Changes to an antibody Fv designed against an antibiotic biosynthesis monooxygenase

The target was antibiotic biosynthesis monooxygenase from an Actinomycetes bacterium.

Target sequence: MFALVVRFELRPEAVDDFDSLTSRTLAGIRADEGGTLLYVAARIADAPCSRVFMEIYSDRDAFDTHEQSSHTRRFLAERETMIESYRVEFLEPIDGKFPTW

Starting Fv, numbered sequentially along the heavy (H:) and light (L:) chains: VH: EVQLQQSGPELVKPGASVKISCKASGYTFTDYTIHWVKQSHGKSLEWVGYTYAGLGWIGYNQKFKSKATLTLDNSSRTAYMELRSLTSEDSAVYYCVRHNVVDINDALPYWGQGTTLTVSS VL: DIKMTQSPSSMYASLGERVTITCKASQGYRLEFSWFQQKPGKSPKTLIYRANRLADGVPSRFSGSGSGQDYSLTISSLEYEDMGIYYCLQGHRFTLTFGAGTKLELK

This is the structural model for those sequences.
């Protein structure tokens, strides 16, 4: 599995736009990405202009597929004016319990 | 202070192999990638591949996958590139480059001094 | 794959002249975009990172701008020591992509 956690620091005036862009991106992920096992966008307590994404892919090819999709390329392009910075933790999962839906 | 110290120049015969080193100091080796870059004719730059010491990840430009082998030694904070089946087309200056894929605020590329490889009969 | 188109490939300019070098990226990521300089016989040195941030020790006559696909490096007043080759560099994840370089020569 290929995994990452991203923390975004957003321009205060762009928070609502970023959440809207994220929602539209997730619609594409749900529709098209069979290899994306987890994709969660979250608020952080006491940090209203910050967001955390938690992402798990079946393998690196699944991650590459996600990165080349039209909805992800739109996200990567449009977020450029919305973010101050980001930090990525790349991960190798060692153990876990996945949600049953 | 950040330093990337590369091994010295190499003069080798066609068909041989060479292993170039890049020793890192002045930063947390596991937080950054080391990239390898080929500079031909004093200008043309090509990305060879990367190593990520944090998780031991290695990746290649497809063009170089059959030519280069990248390795890491975390205990010595050293990245290596081995080039095999050398031809005159492999004659170039090779750089290691540190980049931060974790924290974009610290994403300033740092370049090694370069290693000149001359493949000559 | 990202394609980088750097312009011009070479140029002549006079001391004190304003110089602008451009780079077009097929997929641009402003926060991972940088400019570097290579003086004759020397290793590359980063001038600008995150498209518009000056690296430590780089003179304030250098500046960078751009986002999306279009980026530029400006030298506000050219000095003799600025001779060399200038490159744009687009990072993305674990990949680096380079412009072809701009050789800057004094008239």
């Amino acid at each position: 599995m290929f995994a990452l956690v991203v923390r975004f620091e957003l321009r205060p005036e762009a928070v609502d736009d970023f959440d809207s862009l994220t929602s539209r991106t997730l619609a594409g992920i749900r529709a098209d990405e069979g290899g994306t096992l987890l994709y969660v966008a979250a608020r952080i307590a006491d940090a209203p202009c910050s967001r955390v994404f938690m992402e798990i892919y079946s393998d690196r090819d699944a991650f590459d597929t996600h990165e080349q999709s039209s909805h992800t390329r739109r996200f990567l392009a449009e977020r450029e004016t919305m973010i101050e910075s980001y930090r990525v933790e790349f991960l190798e999962p060692i153990d876990g319990k996945f949600p049953t839906w | 202070e950040v330093q990337l110290q590369q091994s010295g120049p190499e003069l080798v015969k066609p068909g041989a192999s060479v292993k170039i080193s890049c020793k890192a100091s002045g930063y947390t080796f596991t937080d950054y990638t080391i990239h390898w870059v080929k500079q031909s004719h004093g200008k043309s730059l090509e990305w060879v591949g990367y190593t990520y010491a944090g998780l031991g990840w290695i990746g290649y430009n497809q063009k170089f996958k059959s030519k280069a082998t990248l390795t890491l030694d975390n205990s010595s904070r050293t990245a290596y590139m081995e080039l095999r089946s050398l031809t005159s087309e492999d004659s170039a200056v090779y750089y290691c480059v540190r980049h931060n894929v974790v924290d974009i605020n610290d994403a300033l590329p740092y370049w090694g001094q370069g290693t000149t490889l001359t493949v000559s009969s | 794959d990202i394609k980088m188109t750097q312009s011009p490939s070479s140029m002549y300019a006079s001391l004190g002249e304003r110089v602008t070098i451009t780079c077009k990226a097929s997929q641009g990521y402003r926060l991972e975009f940088s400019w570097f300089q290579q003086k004759p016989g020397k290793s590359p040195k980063t001038l600008i990172y995150r498209a518009n941030r000056l690296a430590d020790g780089v003179p304030s006559r250098f500046s960078g701008s751009g986002s999306g696909q279009d980026y530029s490096l400006t030298i506000s007043s050219l000095e003799y020591e600025d001779m060399g080759i200038y490159y744009c560099l687009q990072g993305h994840r674990f990949t680096l992509t380079f412009g072809a370089g701009t050789k800057l020569e004094l008239k």

All structures and outcomes below are predictions, not measurements, and may differ from real binding.

The first trial, L:Phe94Leu, changed a CDR-L3 residue that lay against target Phe90. The variant was predicted to bind more weakly than the parent sequence, the best design so far. Leucine still reached Phe90, and H:Asn105 gained a hydrogen bond to target Ser85, but an aromatic ring probably suited Phe90 better than a smaller aliphatic group.

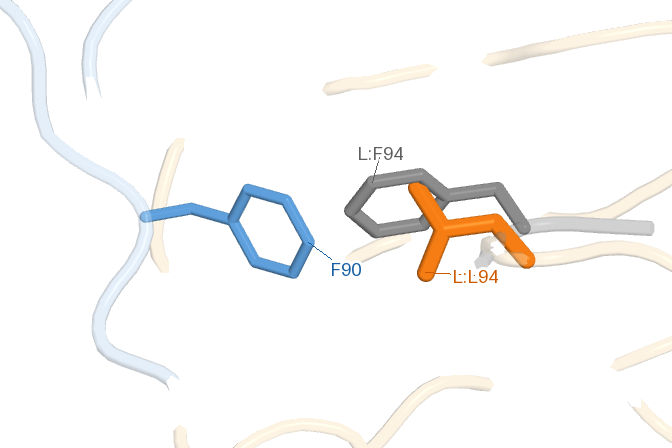
L:Phe94Leu beside target Phe90, with the old side chain gray, the new one orange and target residues blue. These views use one predicted model apiece and draw its polar contacts as dashes; the description keeps to bonds found in a majority of the models.

L:Tyr29Asp replaced a CDR-L1 ring that rested on target Leu76. This sequence bound more loosely in the prediction. Aspartate kept touching Leu76 and formed a salt bridge with target Arg79, but polar links to target Glu84, Tyr86 and Arg87 disappeared elsewhere. The new charge pair apparently could not offset these losses and the poorer hydrophobic cover for Leu76.

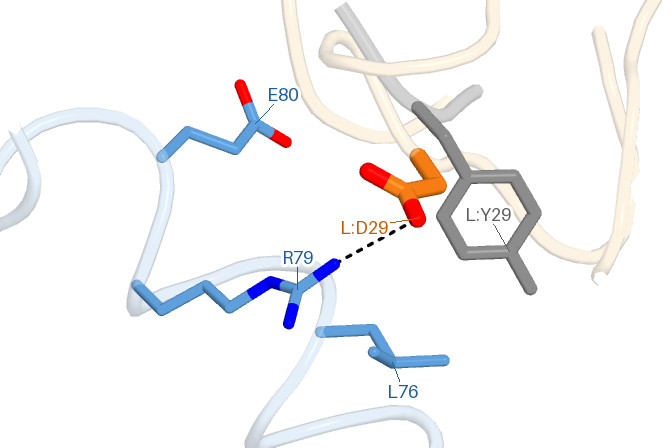
L:Tyr29Asp with target Leu76, Arg79 and Glu80.

L:Arg30Ser shortened a CDR-L1 residue that held target Glu80 through a salt bridge and hydrogen bonds. With serine in place, the binder was expected to roughly match the parent sequence. The residue's backbone still bonded to Glu80 and its hydroxyl supplied a hydrogen bond, suggesting that a neutral donor could stand in for the charge.

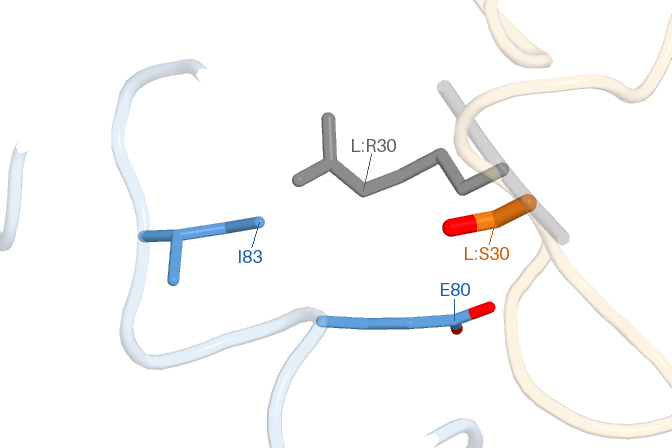
L:Arg30Ser with target Glu80 and Ile83.

H:Asn105Lys altered a CDR-H3 residue that only grazed target Ser85. Predicted binding was about as strong as before. Lysine lay more fully against Ser85 but found no charged partner, which may explain the lack of benefit.

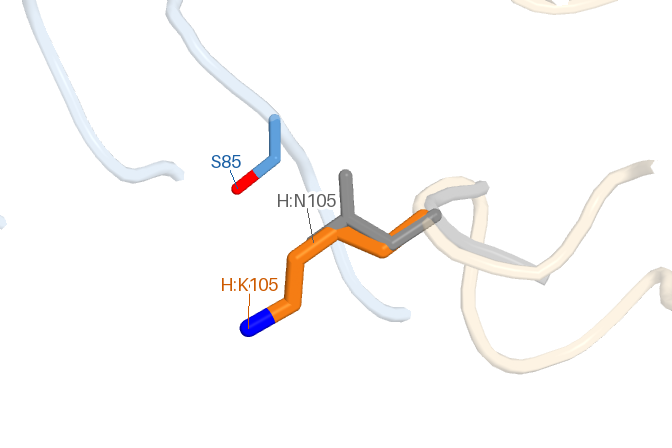
H:Asn105Lys beside target Ser85.

L:Gln27Glu put a negative charge on a CDR-L1 residue touching target Arg73. Modelled binding was essentially unchanged. Glutamate formed a salt bridge with Arg73, but L:Arg30 lost its bridge to target Glu80 and L:His92 its hydrogen bond to target Glu67, so gain and losses may have cancelled.

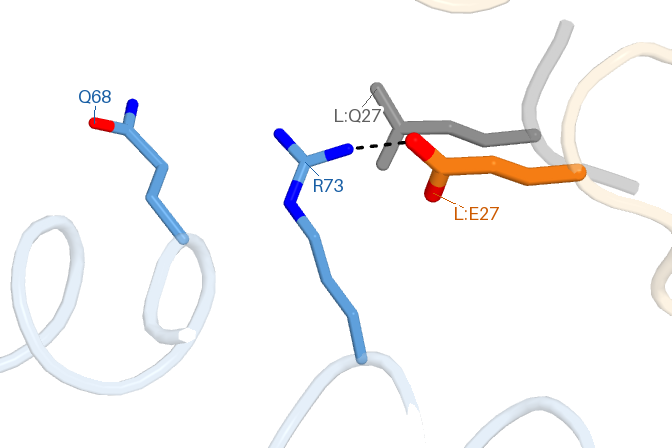
L:Gln27Glu with target Gln68 and Arg73.

L:Gln27Lys placed a positive charge at the same site beside target Arg73. The variant was predicted to underperform the parent sequence. Lysine sat close to the similarly charged arginine, making repulsion the likely cause.

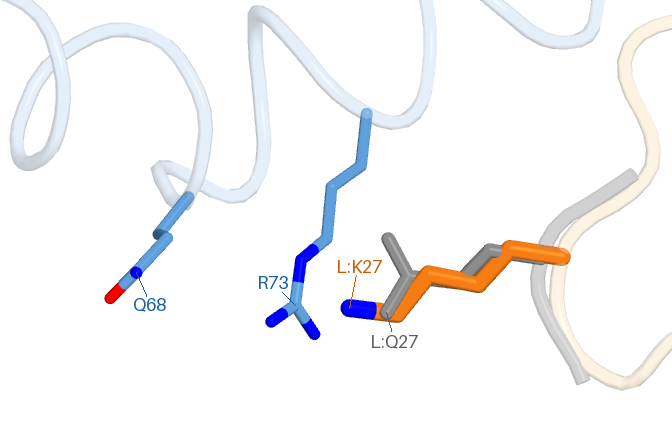
L:Gln27Lys with target Gln68 and Arg73.

H:Ile104Val trimmed a CDR-H3 residue that contacted target Ser85 and Tyr86 and shared a main-chain hydrogen bond with the latter. Computed binding was stronger, and this variant became the parent sequence. Valine preserved these contacts, while L:Arg30 gained a hydrogen bond to the backbone of target Ile83. The smaller side chain, still β-branched and suited to strand pairing, may have let the neighbouring loop settle more favorably.

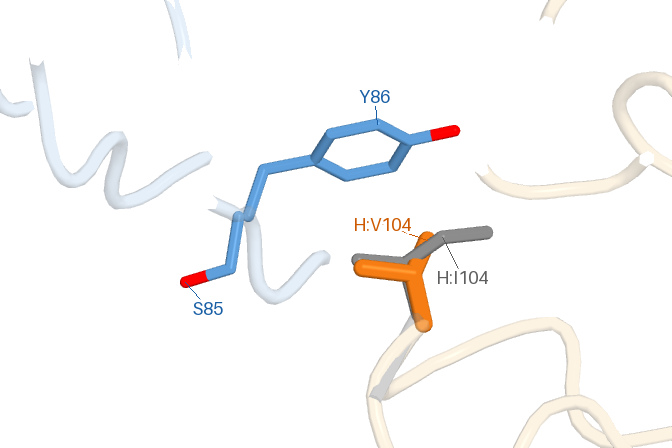
H:Ile104Val with target Ser85 and Tyr86.

L:Arg93Lys exchanged a CDR-L3 residue that leaned on target Phe63 and formed a salt bridge with target Glu67. The resulting sequence was predicted to bind more loosely. Lysine retained the Phe63 contact but not the bridge, which probably depended on arginine's longer reach and broad guanidinium group.

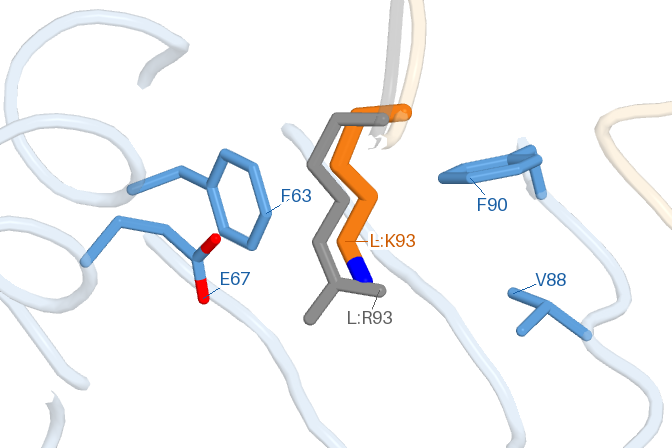
L:Arg93Lys with target Phe63, Glu67, Val88 and Phe90.

H:Val102Pro changed a CDR-H3 residue that lay against target Arg87 and hydrogen-bonded, backbone to backbone, with target Val88. With proline in place, the binder fell far below the parent sequence in predicted binding. The complex could not be modelled reliably, leaving its contacts unknown. Proline lacks an amide hydrogen and restricts the backbone, so it plausibly disrupted pairing with the target strand.

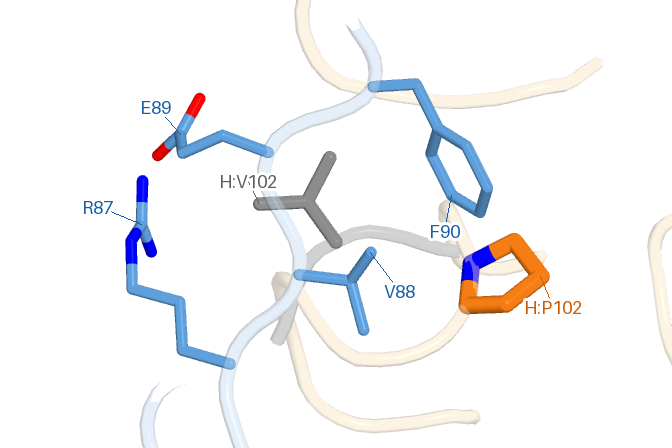
H:Val102Pro laid onto the earlier design's pose, with target Arg87, Val88, Glu89 and Phe90.

H:Leu55Ala cut back a CDR-H2 side chain that covered target Phe90, Leu91 and Glu92. The variant's predicted hold on the target was weaker. Alanine merely brushed Glu92, and although L:Arg93 now touched Phe90, the lost hydrophobic packing was the likely cost.

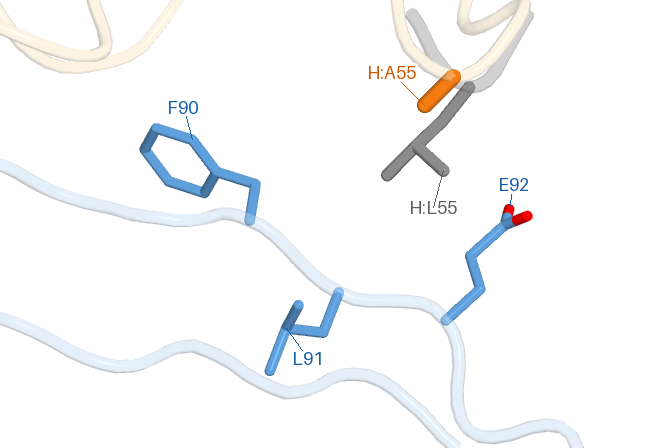
H:Leu55Ala with target Phe90, Leu91 and Glu92.

L:Leu31Trp enlarged a CDR-L1 residue nestled against target Ile83, Ser85 and Tyr86. This sequence was expected to bind far more loosely. Tryptophan contacted Tyr86 and Val88 instead. H:Tyr50 gained a hydrogen bond to target Arg60, but the light chain lost those to target Ile83, Glu84 and Tyr86. The indole was probably too bulky for the site and displaced its neighbours.

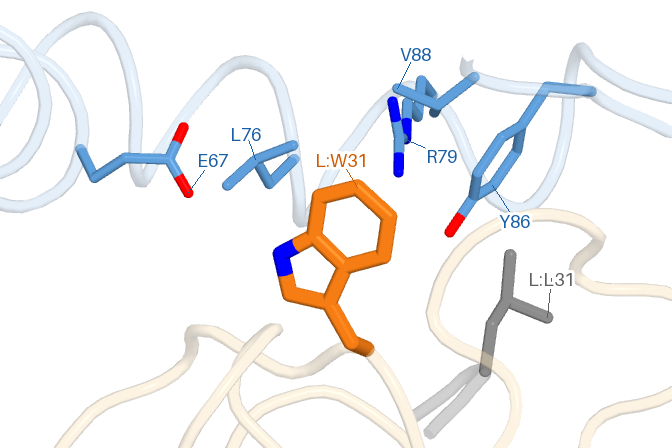
L:Leu31Trp with the old binder laid onto the new pose, showing target Glu67, Leu76, Arg79, Tyr86 and Val88.

L:Arg30Tyr replaced an arginine whose contacts now included the backbones of target Glu80 and Ile83, as well as the Glu80 salt bridge. With this change, the binder underperformed the parent sequence in the prediction. Tyrosine lay against Glu80 and kept only the hydrogen bond from its own backbone. Unlike serine earlier, it made no side-chain hydrogen bond, perhaps because the rigid ring held its hydroxyl out of position.

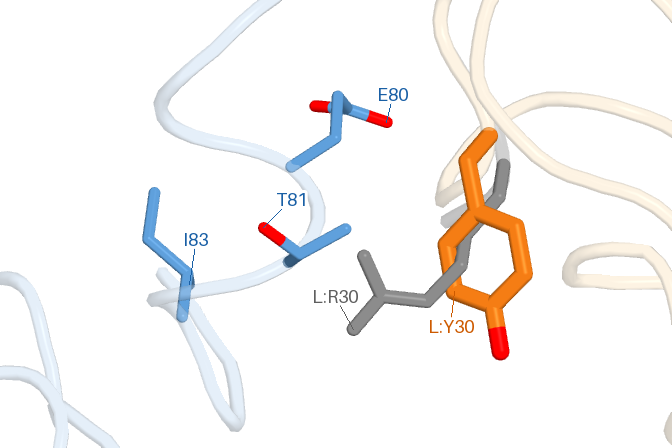
L:Arg30Tyr with target Glu80, Thr81 and Ile83.

L:Gln27Gly removed a side chain that, in the current parent sequence, hydrogen-bonded to the backbone of target Arg73. Predicted binding was weaker. Glycine made no persistent contact with the target and may also have loosened the loop.

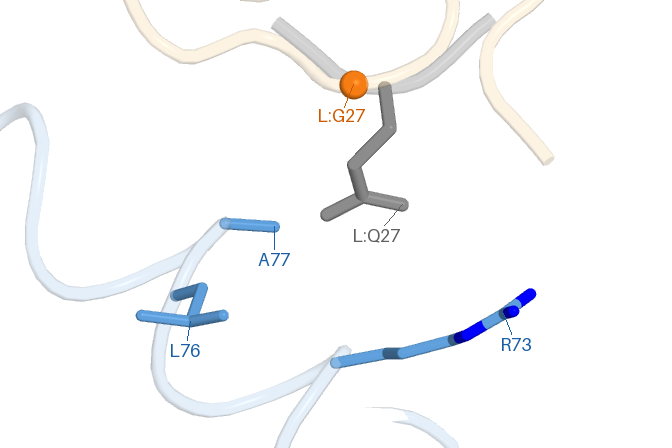
L:Gln27Gly with target Arg73, Leu76 and Ala77.

L:Glu32Arg reversed the charge of a CDR-L1 residue hydrogen-bonded to target Tyr86. The sequence was predicted to bind more tightly and became the new parent sequence. Arginine also hydrogen-bonded to Tyr86, so the contacts did not explain the gain. A positive charge may have suited a region that includes target Glu80 and Glu84, although no new salt bridge appeared.

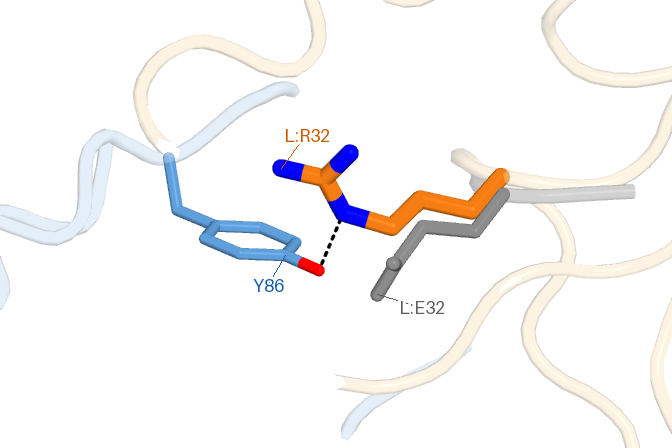
L:Glu32Arg beside target Tyr86.

H:Trp57Met changed a CDR-H2 residue that touched target Phe2, Phe90 and Glu92 and hydrogen-bonded to the last. The variant was expected to perform about as well as the parent sequence. Methionine kept only the Phe2 contact, and H:Leu55 lost touch with Glu92, suggesting that the vanished contacts had contributed little.

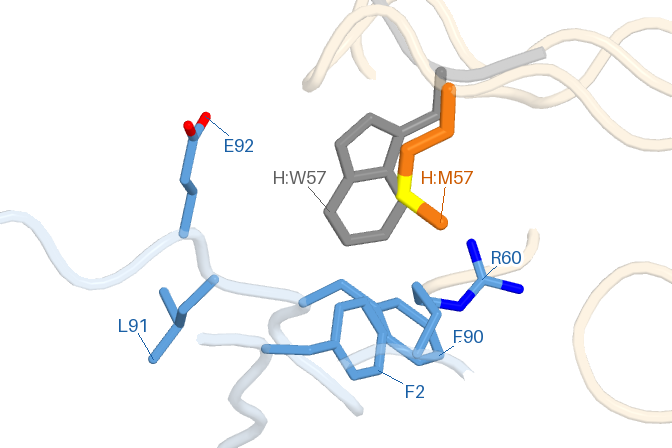
H:Trp57Met with target Phe2, Arg60, Phe90, Leu91 and Glu92.

H:Asn105Arg lengthened the residue that skimmed target Ser85. Computed binding stayed about level with that of the parent sequence. Like lysine, arginine rested against Ser85 without forming a salt bridge, consistent with a tolerant, peripheral position.

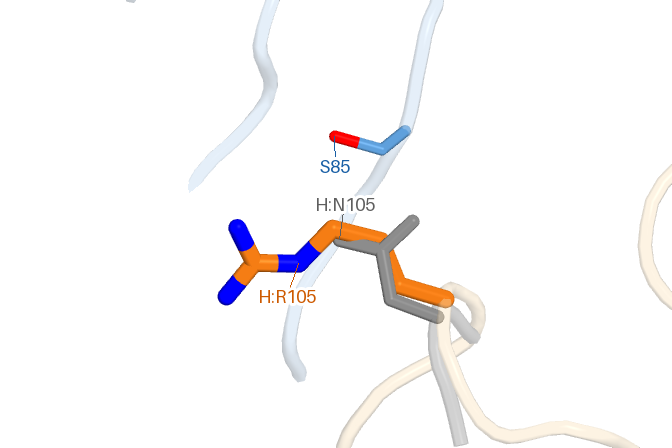
H:Asn105Arg beside target Ser85.

The best design overall carried H:Ile104Val and L:Glu32Arg. Its interface was modelled with confidence, and it was predicted to bind far better than the starting Fv.

Final sequence: VH: EVQLQQSGPELVKPGASVKISCKASGYTFTDYTIHWVKQSHGKSLEWVGYTYAGLGWIGYNQKFKSKATLTLDNSSRTAYMELRSLTSEDSAVYYCVRHNVVDVNDALPYWGQGTTLTVSS VL: DIKMTQSPSSMYASLGERVTITCKASQGYRLRFSWFQQKPGKSPKTLIYRANRLADGVPSRFSGSGSGQDYSLTISSLEYEDMGIYYCLQGHRFTLTFGAGTKLELK

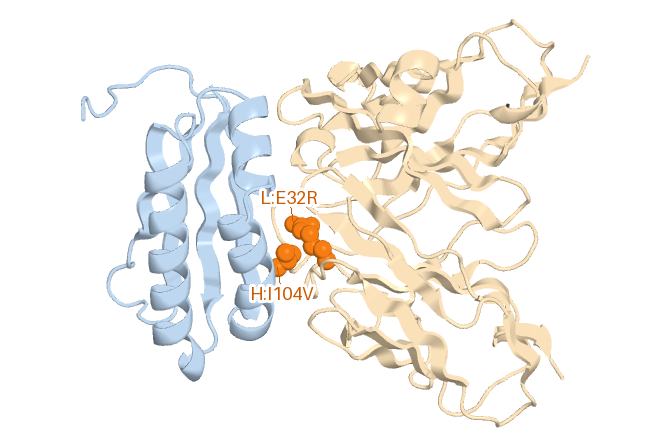
The final complex, with the target pale blue, the binder pale orange and the changed side chains of H:Val104 and L:Arg32 as orange spheres.

The predictions favored a binder that paired with the target strand around Tyr86 and Val88 through the backbones of H:Val102 and H:Val104, with valine preferred to isoleucine at the latter position and H:Asp103 bridging to target Arg87. They also favored hydrophobic side chains of suitable size: L:Phe94 and H:Leu55 at target Phe90, L:Tyr29 at target Leu76, and L:Leu31 at target Ile83 and Tyr86.

Among polar positions, the predictions favored arginine at L:93 for target Glu67 and at L:32 beside target Tyr86. Target Glu80 accepted arginine or serine at L:30, and target Arg73 glutamine or glutamate at L:27. H:57 tolerated methionine, and H:105 either lysine or arginine.

The changes most strongly disfavored were proline at H:102 and tryptophan at L:31. Also to be avoided, on these predictions, were smaller replacements at H:55, L:29 and L:94, lysine at L:93, tyrosine at L:30, and lysine or glycine at L:27. New salt bridges brought no predicted gain when other polar contacts were lost along with them.